An arginine stands out on one helix of our target, a long, positively charged side chain at the edge of a largely hydrophobic patch. The target is the chloroplastic-like short-chain dehydrogenase TIC 32 from rosids, possibly just one domain of it, and its sequence is: EVTQGIDGTGFTAIVTGASSGIGAETTRVLALRGVHVIMAVRNVDAGRSVKEAILKELPSAKIDVMELDLSSMASVRKFVLDYQSSALPLNLLM

Our binder is an antibody Fv, which starts out as: VH: QVQLPESGPRLVKPSETLSLTCSVSGESIASSKAPWTWIRQHPGKGLEWIGNIQSDGTTGYSPSLKTRLTISIDTSKNQFYLRLNSATAADTAVYYCARPVSLRTDDDGVTRRWAVWGQGTTVTVSS VL: DIVMTQSPLSLPVTPGEPASISCRSSQSDPLLALLTILDWYLQKPGQSPQLLIYLEDVRASGVPDRFSGSGSGTYFTLKISRVEAEDVGVYYCMQDLFGMYTFGQGTKVEIK

Computed backbone of the complex, before any changes:
């Protein structure tokens, strides 16, 4: 509630574990403020379901789903390189 | 082959603005998405990233220099620039421009790393 | 602010012998440490820096296979299996955290 009226336009955040309850709510709150959220999830299908649910409520939200398995160095490397190729800024990591 | 000669005054007085030019040859900076980069090397010390600029004017600055730093680009001259206000003796360094080059990764990806550097230009800040 | 600490700062070597340089990040967040990229640069006497190793362990074009890199997170190592006279210079690690770049202080390699 204290954060209502905060404009996050132009900011980009990575939310790890974003398909879970806390991560999903974090994603929703940031997207409500205009933040571009990258949902970094092990299960991409679960992440897409969360994204679609948020978009029904917030149609103009900017949310992307990217695979990230923190137990896999190959997954971590691919995530970092894919993110860098997108030229997106990084303002928050959660 | 891309080359990045640096130029500008070699002596700057304290409190004045340090201004340098990087002239890019062998590649058009207008068509490149690469972040054109400034890096400096202090006497007897190591390298320090200053900042970078993309052809669309988007900048990234070192937090320690951000309040005094402006990097700009002129695509029609194929040049990008460094301005560092309120110079002090701590700004005495060799200044390099550098360009990230697309390099292959293990998984068929591409990354951009500083494989192309200018020759460097020495700037001394002294009365 | 991240500090990259190299060890040793000075490394006198005998040609033909192995050499090893370490680089440690002060990054305390395990997630940010996993998401960093680490490169190695060599600056030979009188020259501009040149890219030696990128992505922790990938040799840049033209770099001999006696050079190898390893490590992840907060601790990284550059090894030279057999030092040659042409390998003298200052070696720098550089951490890339989503476009924020931090160099180590450098390791001077010289023939003893």
């Amino acid at each position: 509630e204290v954060t209502q009226g905060i404009d996050g336009t132009g900011f980009t955040a990575i939310v790890t574990g974003a398909s879970s309850g806390i991560g999903a709510e974090t994603t929703r709150v940031l997207a409500l403020r205009g933040v571009h959220v990258i949902m970094a999830v092990r299960n991409v299908d679960a992440g897409r379901s969360v994204k679609e649910a948020i978009l029904k409520e917030l149609p103009s939200a900017k949310i992307d789903v990217m695979e990230l398995d923190l137990s896999s160095m190959a997954s971590v490397r691919k995530f970092v390189l894919d993110y860098q190729s997108s030229a997106l800024p990084l303002n928050l990591l959660m | 082959q891309v080359q990045l000669p640096e130029s500008g005054p070699r002596l700057v007085k304290p409190s004045e603005t340090l201004s340098l030019t990087c002239s890019v040859s062998g590649e058009s900076i207008a068509s490149s998405k690469a972040p054109w980069t400034w890096i400096r090397q202090h006497p007897g010390k190591g390298l320090e990233w200053i900042g970078n600029i993309q052809s669309d004017g988007t900048t990234g600055y070192s937090p320690s220099l951000k309040t005094r730093l402006t990097i700009s680009i002129d695509t029609s001259k194929n040049q990008f620039y460094l301005r560092l206000n309120s110079a002090t003796a701590a700004d005495t360094a060799v200044y390099y421009c550098a360009r990230p080059v697309s390099l292959r990764t293990d998984d068929d990806g591409v990354t951009r790393r500083w494989a192309v550097w200018g020759q460097g230009t020495t700037v001394t800040v002294s009365s | 602010d991240i500090v990259m600490t190299q060890s040793p700062l000075s490394l006198p070597v005998t040609p033909g012998e192995p050499a090893s340089i370490s680089c440690r990040s002060s990054q305390s967040d395990p997630l940010l440490a996993l998401l960093t990229i680490l490169d190695w640069y060599l600056q030979k006497p009188g020259q501009s820096p040149q890219l030696l190793i990128y992505l922790e362990d990938v040799r840049a074009s033209g770099v001999p296979d006696r050079f190898s890199g390893s490590g992840s997170g907060t601790y990284f190592t550059l090894k030279i299996s057999r030092v040659e006279a042409e390998d003298v210079g200052v070696y720098y690690c550089m951490q890339d955290l989503f476009g924020m770049y931090t160099f180590g202080q450098g390791t001077k390699v010289e023939i003893k």

Every structure and binding effect I describe is a prediction from a model, and none has been measured. Binder residues carry H: for the heavy chain or L: for the light chain, while target residues have no prefix. Numbering runs sequentially along each chain, without an antibody scheme.

At the start, the light chain supplies the main contacts. Its first CDR loop lays leucines and an isoleucine against the patch, its second offers L:E56 as a salt-bridge partner for that arginine, R77, and its third brings a phenylalanine and a hydrogen bond from L:D96 to Q84. Each step makes one mutation in the running best and is compared with it.

We begin with L:I37D, in CDR-L1, where the isoleucine rests against V80 on the helix. The calculation strongly disfavors the mutation, and we leave it behind. The variant has no reliable placement on the target, so there are no new contacts to read. A likely problem is the cost of stripping water from a carboxylate beside a valine that offers nothing in return.

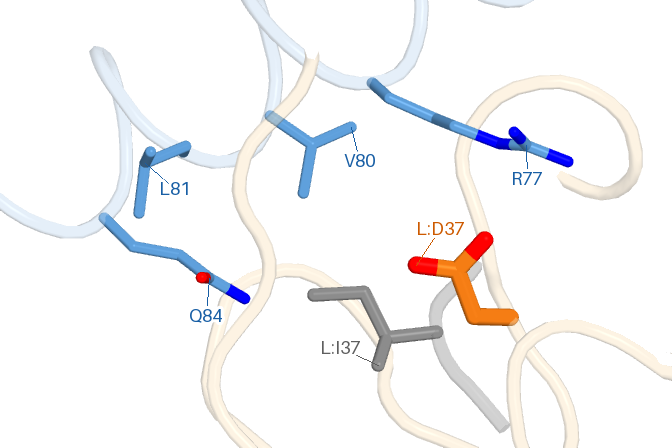
L:I37D with the old side chain in gray, the new one in orange, and target residues R77, V80, L81 and Q84 in blue. Throughout, dashed lines are the polar contacts of just the one model drawn; the text goes by what most predictions agree on, which may be fewer bonds.

In the same loop, L:L31A shortens a leucine that touches T16, L70 and L93. This scores below the running best and is dropped. The model is no longer sure how the partners meet, and I suspect that a methyl group cannot span the surface the leucine covers.

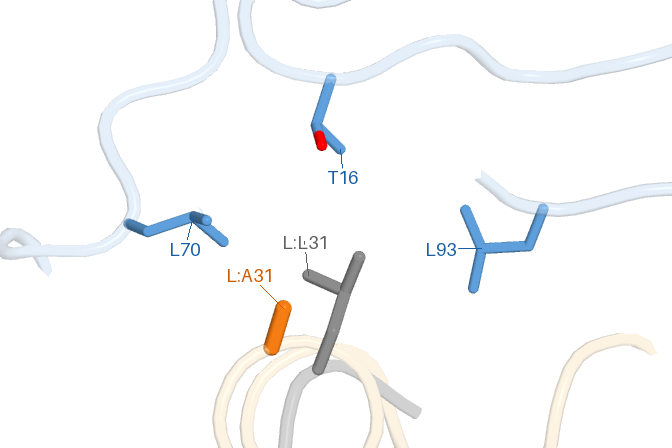
L:L31A with target residues T16, L70 and L93.

Next door, L:L32A shortens a leucine that lies against L93. The variant is predicted to bind better, and it becomes the running best. The alanine only grazes L93, so the contacts do not explain the gain. Perhaps, with L:L31 and L:L35 already covering L93, the loop settles more easily with less bulk here.

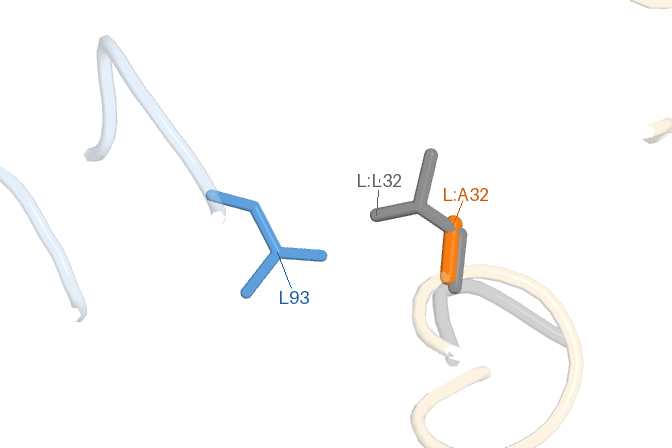
L:L32A beside target residue L93.

Now we move to CDR-L3 for L:F98S. The phenylalanine ring sits among I14, Y83 and L90. By the score, serine is far inferior, so the ring stays. No dependable complex emerges, plausibly because a small polar side chain leaves those hydrophobic neighbors uncovered.

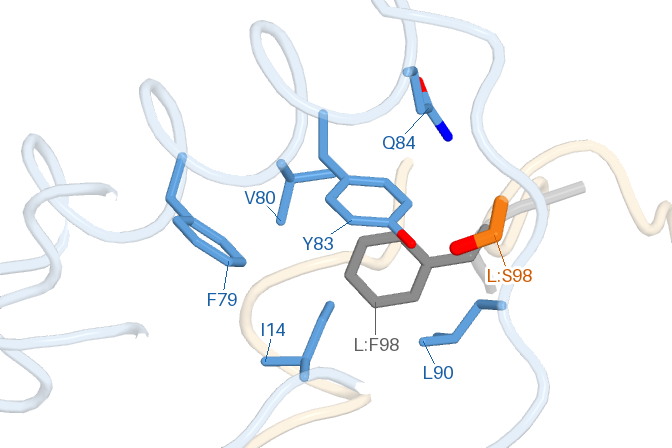
L:F98S laid onto the earlier design's pose, with target residues including I14, Y83 and L90.

Back in CDR-L1, L:I37N puts a neutral amide in place of the isoleucine on V80. It scores far below the running best and is discarded. Again the binding geometry is uncertain. Since asparagine is uncharged, charge alone is unlikely to explain the aspartate result, and polarity next to V80 may be the shared problem.

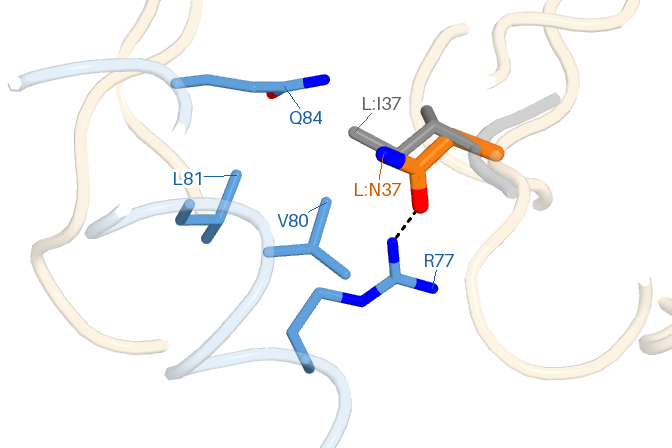
L:I37N with target residues R77, V80, L81 and Q84.

With L:L31M, the leucine on T16, L70 and L93 becomes a longer, unbranched hydrophobic residue. Predicted binding is much worse, and we keep leucine. The model cannot place this variant with confidence. Taken with alanine, this suggests that the position depends on leucine's branched shape as well as its greasiness.

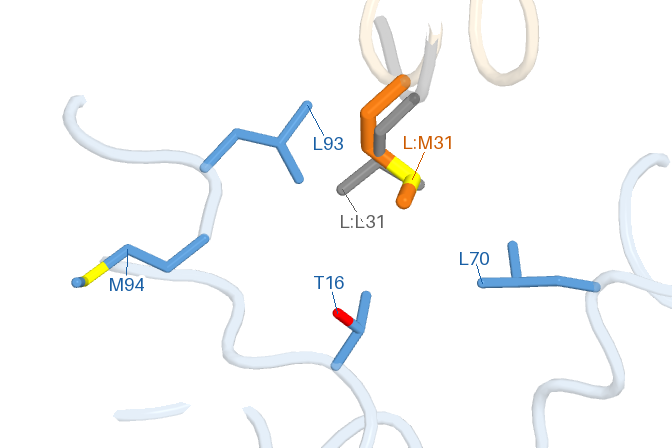
L:L31M with target residues T16, L70, L93 and M94.

The next step, L:F98G, exchanges the ring that contacts I14, Y83 and L90 for glycine. The calculation disfavors it heavily, so it is set aside. There is no trustworthy arrangement to inspect. Glycine may loosen the loop, but what it shares with serine is the loss of a large nonpolar surface, the simpler explanation.

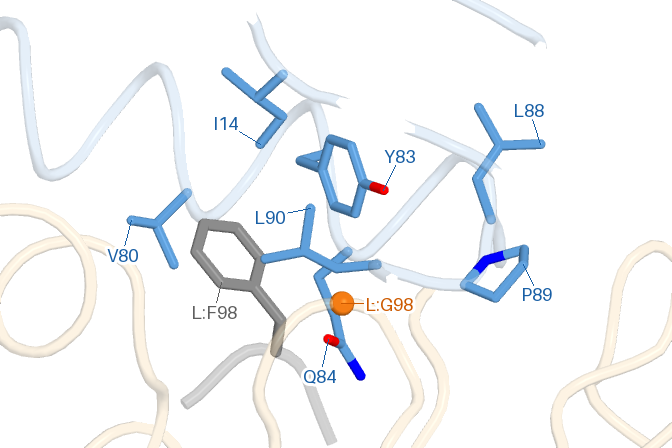
L:F98G with target residues including I14, V80, Y83 and L90.

What about an aromatic residue facing V80? L:I37Y puts one where the isoleucine makes that contact. It is far inferior by the score, and isoleucine remains. With the placement uncertain, I can only infer that tyrosine is too bulky. The substitutions at this position together point to a compact, nonpolar side chain.

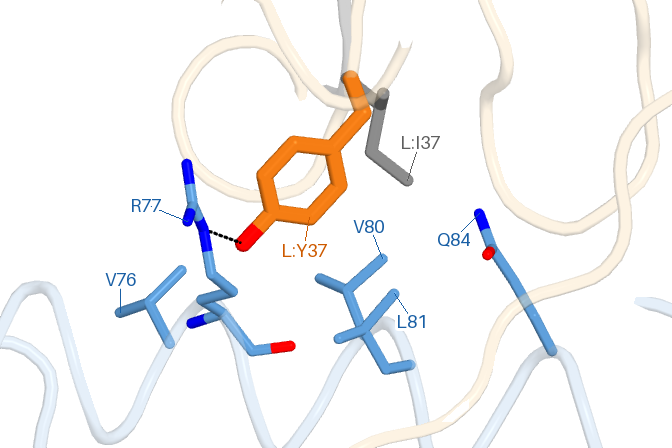
L:I37Y with target residues V76, R77, V80, L81 and Q84.

L:L35I swaps the CDR-L1 leucine lying on V80 and L93 for its isomer. This variant is predicted to bind much worse and goes no further. It yields no convincing complex, although size and hydrophobicity hardly change. Isoleucine branches closer to the backbone, which may disturb the loop or spoil its fit against the target.

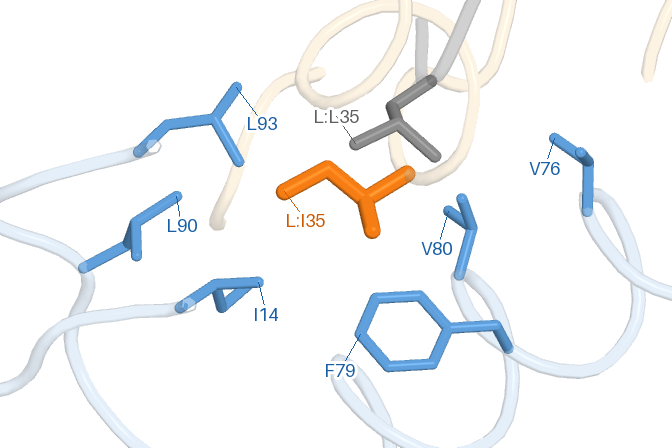
L:L35I laid onto the earlier design's pose, with target residues including V76, V80 and L93.

In CDR-L2, L:L55Y replaces a leucine that leans on R77 and L81. The result falls far below the running best, which stays as it is. The model finds no secure way to seat the variant. Possibly there is too little room against the helix for a rigid ring.

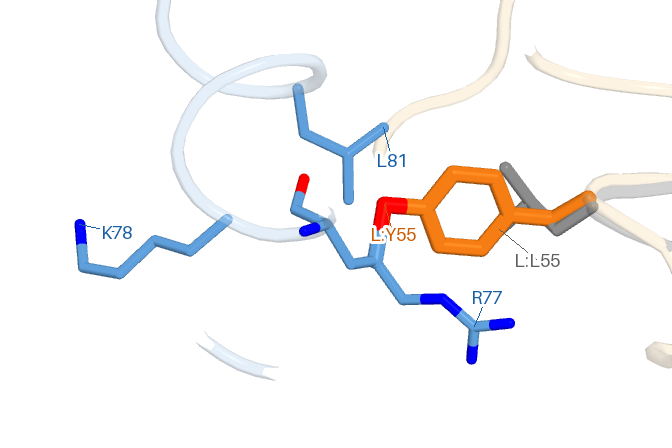
L:L55Y with target residues R77, K78 and L81.

Let us cross to the heavy chain for H:G109E, at a CDR-H3 glycine with no consistent target contact. The calculation favors this mutation, and it joins L:L32A in the running best. The glutamate lies against K78 and L81, so the likely benefit is added contact along the helix. Its charge may suit the nearby lysine, but no salt bridge is modelled.

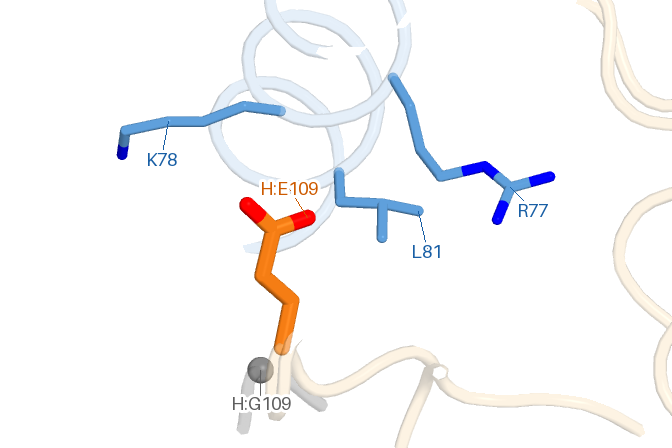
H:G109E with target residues R77, K78 and L81.

In CDR-H2, H:Q54L changes a glutamine that just brushes A87. The two designs score about level, and glutamine is retained. The leucine makes no lasting contact with the target, which suggests that this position is too peripheral for extra hydrophobicity to count.

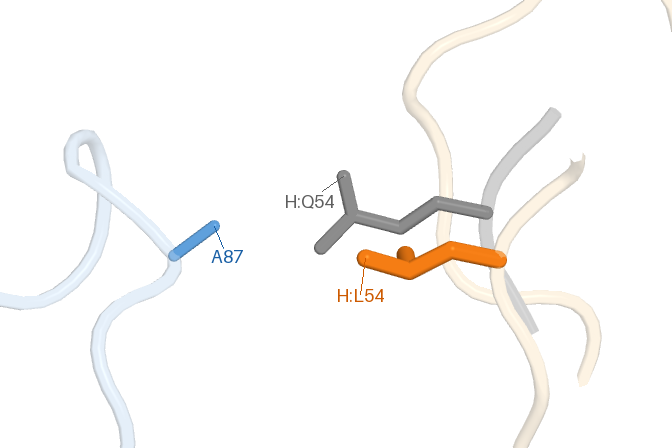
H:Q54L with target residue A87.

Returning to CDR-L1, L:L34Q puts a polar side chain in place of a leucine that contacts M73 and V76. It is superior by the score, and we carry it forward. The glutamine rests on L70 and hydrogen-bonds to that residue's backbone, while L:L31 picks up a contact with M94. Even a hydrophobic stretch has polar backbone groups, and satisfying one may be what makes an amide worthwhile here.

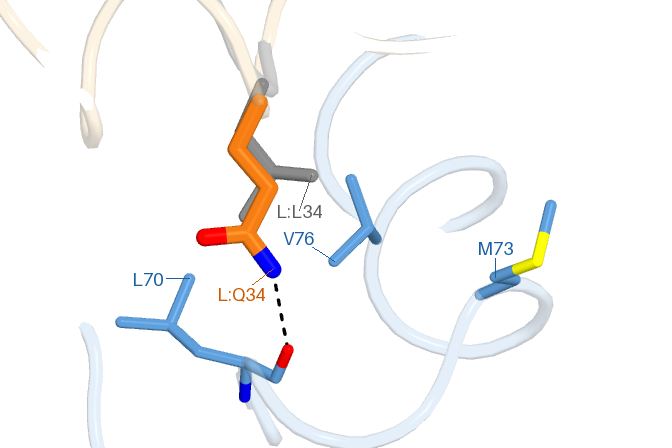
L:L34Q with target residues L70, M73 and V76.

Then comes L:F98L. In the current running best, this phenylalanine touches I14, V80, Y83 and L90. Leucine is predicted to bind worse and is not adopted. It holds on to V80, Y83 and L90 but misses I14. Elsewhere, L:L31 loses M94, L:Q34 loses its packing against L70, and L:L55 trades its backbone hydrogen bond to R77 for a packing contact. Leucine seems to fill the ring's role only partly, with effects that spread across the interface.

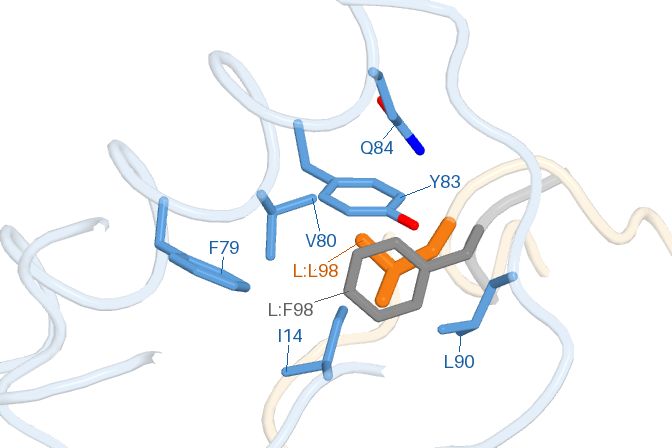
L:F98L with target residues including I14, V80, Y83 and L90.

Further along CDR-L3, L:M100Q alters a methionine that has no regular partner on the target. The calculation shows no real preference, so methionine stays. Glutamine finds no partner either, which probably explains the indifference.

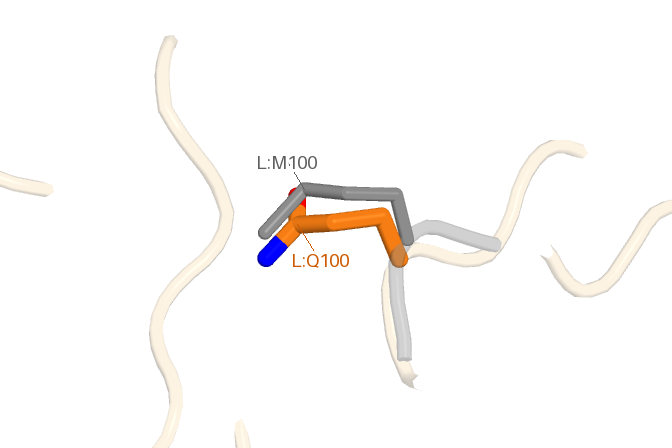
L:M100Q, with no target residue close enough to be drawn.

H:E109L replaces the CDR-H3 glutamate on K78 and L81 with an uncharged side chain. Predicted binding is about the same, and we keep glutamate. Leucine touches both of those residues and R77 as well. This suggests that the earlier gain over glycine comes from having a side chain that reaches the helix, with no strict need for negative charge.

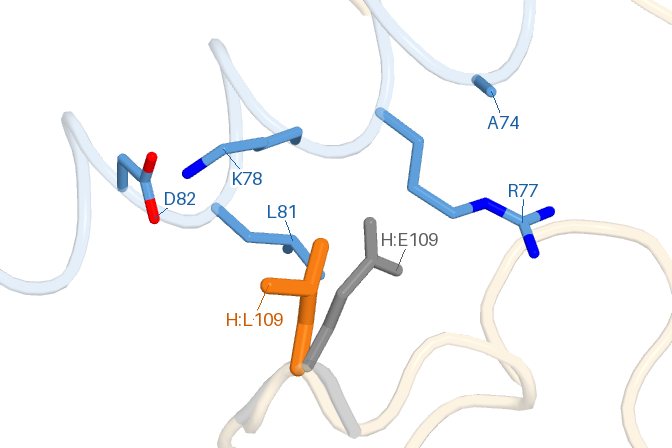
H:E109L with target residues including R77, K78 and L81.

In CDR-L2, L:L55K changes the leucine that now sits on L81 and makes a backbone hydrogen bond to R77. The mutation is strongly disfavored by the calculation, and leucine stays. No reliable bound structure comes out. Lysine may be repelled by R77, but uncharged tyrosine also fares poorly, so the common cause is more likely the loss of leucine's nonpolar fit.

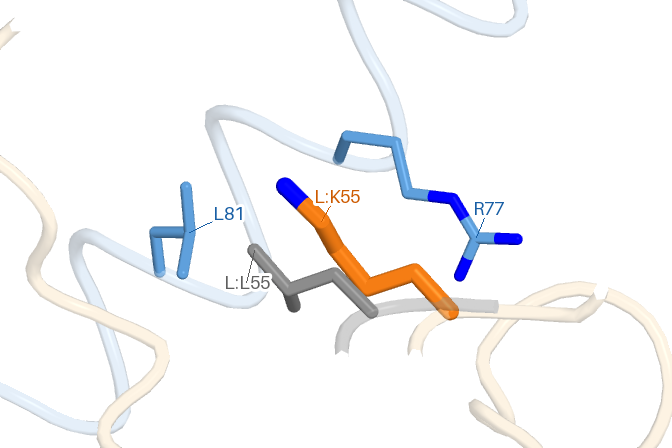
L:L55K with target residues R77 and L81.

In the same loop, L:D57E lengthens an aspartate that forms a salt bridge with R77 in the running best. It scores about the same, leaving aspartate in place. The glutamate has no persistent target contact, so this bridge appears dispensable, perhaps because L:E56 also pairs with R77.

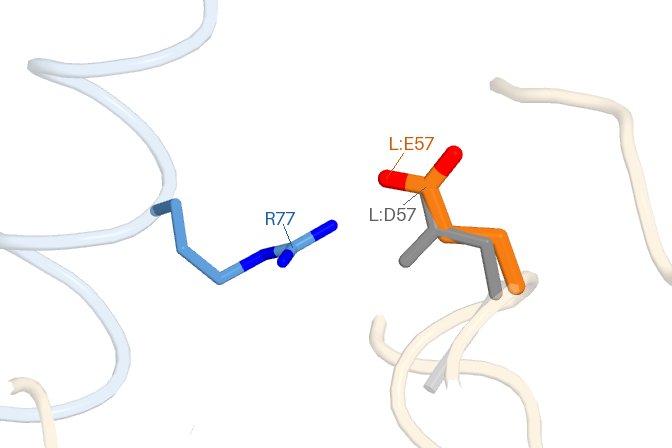
L:D57E with target residue R77.

The best design overall therefore carries L:L32A/H:G109E/L:L34Q. It is predicted to bind far better than the start, its interface is modelled with confidence, and its sequence is: VH: QVQLPESGPRLVKPSETLSLTCSVSGESIASSKAPWTWIRQHPGKGLEWIGNIQSDGTTGYSPSLKTRLTISIDTSKNQFYLRLNSATAADTAVYYCARPVSLRTDDDEVTRRWAVWGQGTTVTVSS VL: DIVMTQSPLSLPVTPGEPASISCRSSQSDPLAAQLTILDWYLQKPGQSPQLLIYLEDVRASGVPDRFSGSGSGTYFTLKISRVEAEDVGVYYCMQDLFGMYTFGQGTKVEIK

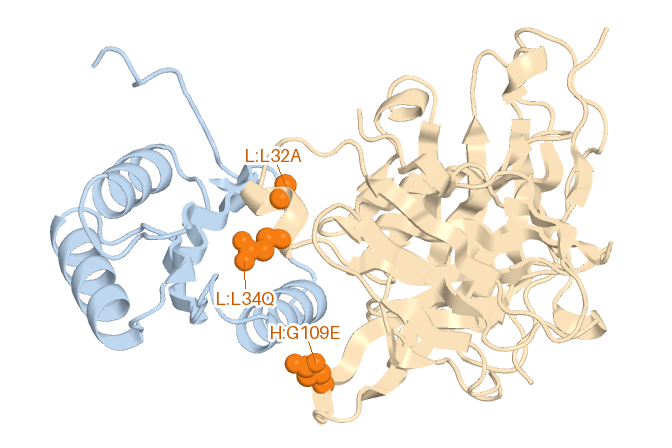
The whole final complex, with the target in pale blue, the binder in pale orange, and the side chains that differ from the start as orange spheres.

So what does this target want from a binder? The predictions favor a closely fitted hydrophobic center built by the light chain. That means leucine at L:31 against T16, L70, L93 and M94, leucine at L:35 against V80 and L93, compact isoleucine at L:37 on V80, and leucine at L:55 on L81. At L:98, they favor a phenylalanine ring that reaches I14 as well as V80, Y83 and L90.

Around that center, they favor a small alanine at L:32, a glutamine at L:34 that can hydrogen-bond to the backbone of L70, and a side chain at H:109, either glutamate or leucine, that reaches K78 and L81. The best design also pairs L:E56 with R77, L:D96 with Q84 and H:T111 with L81, although no step tests those residues. Positions H:54, L:57 and L:100 are indifferent to the one substitution tried at each.

The predictions argue against shrinking L:L31 or L:F98, placing polar or bulky groups at L:37, and putting tyrosine or lysine at L:55. They also caution against treating hydrophobic residues as interchangeable, since even methionine at L:31 or isoleucine at L:35 carries a large computed cost.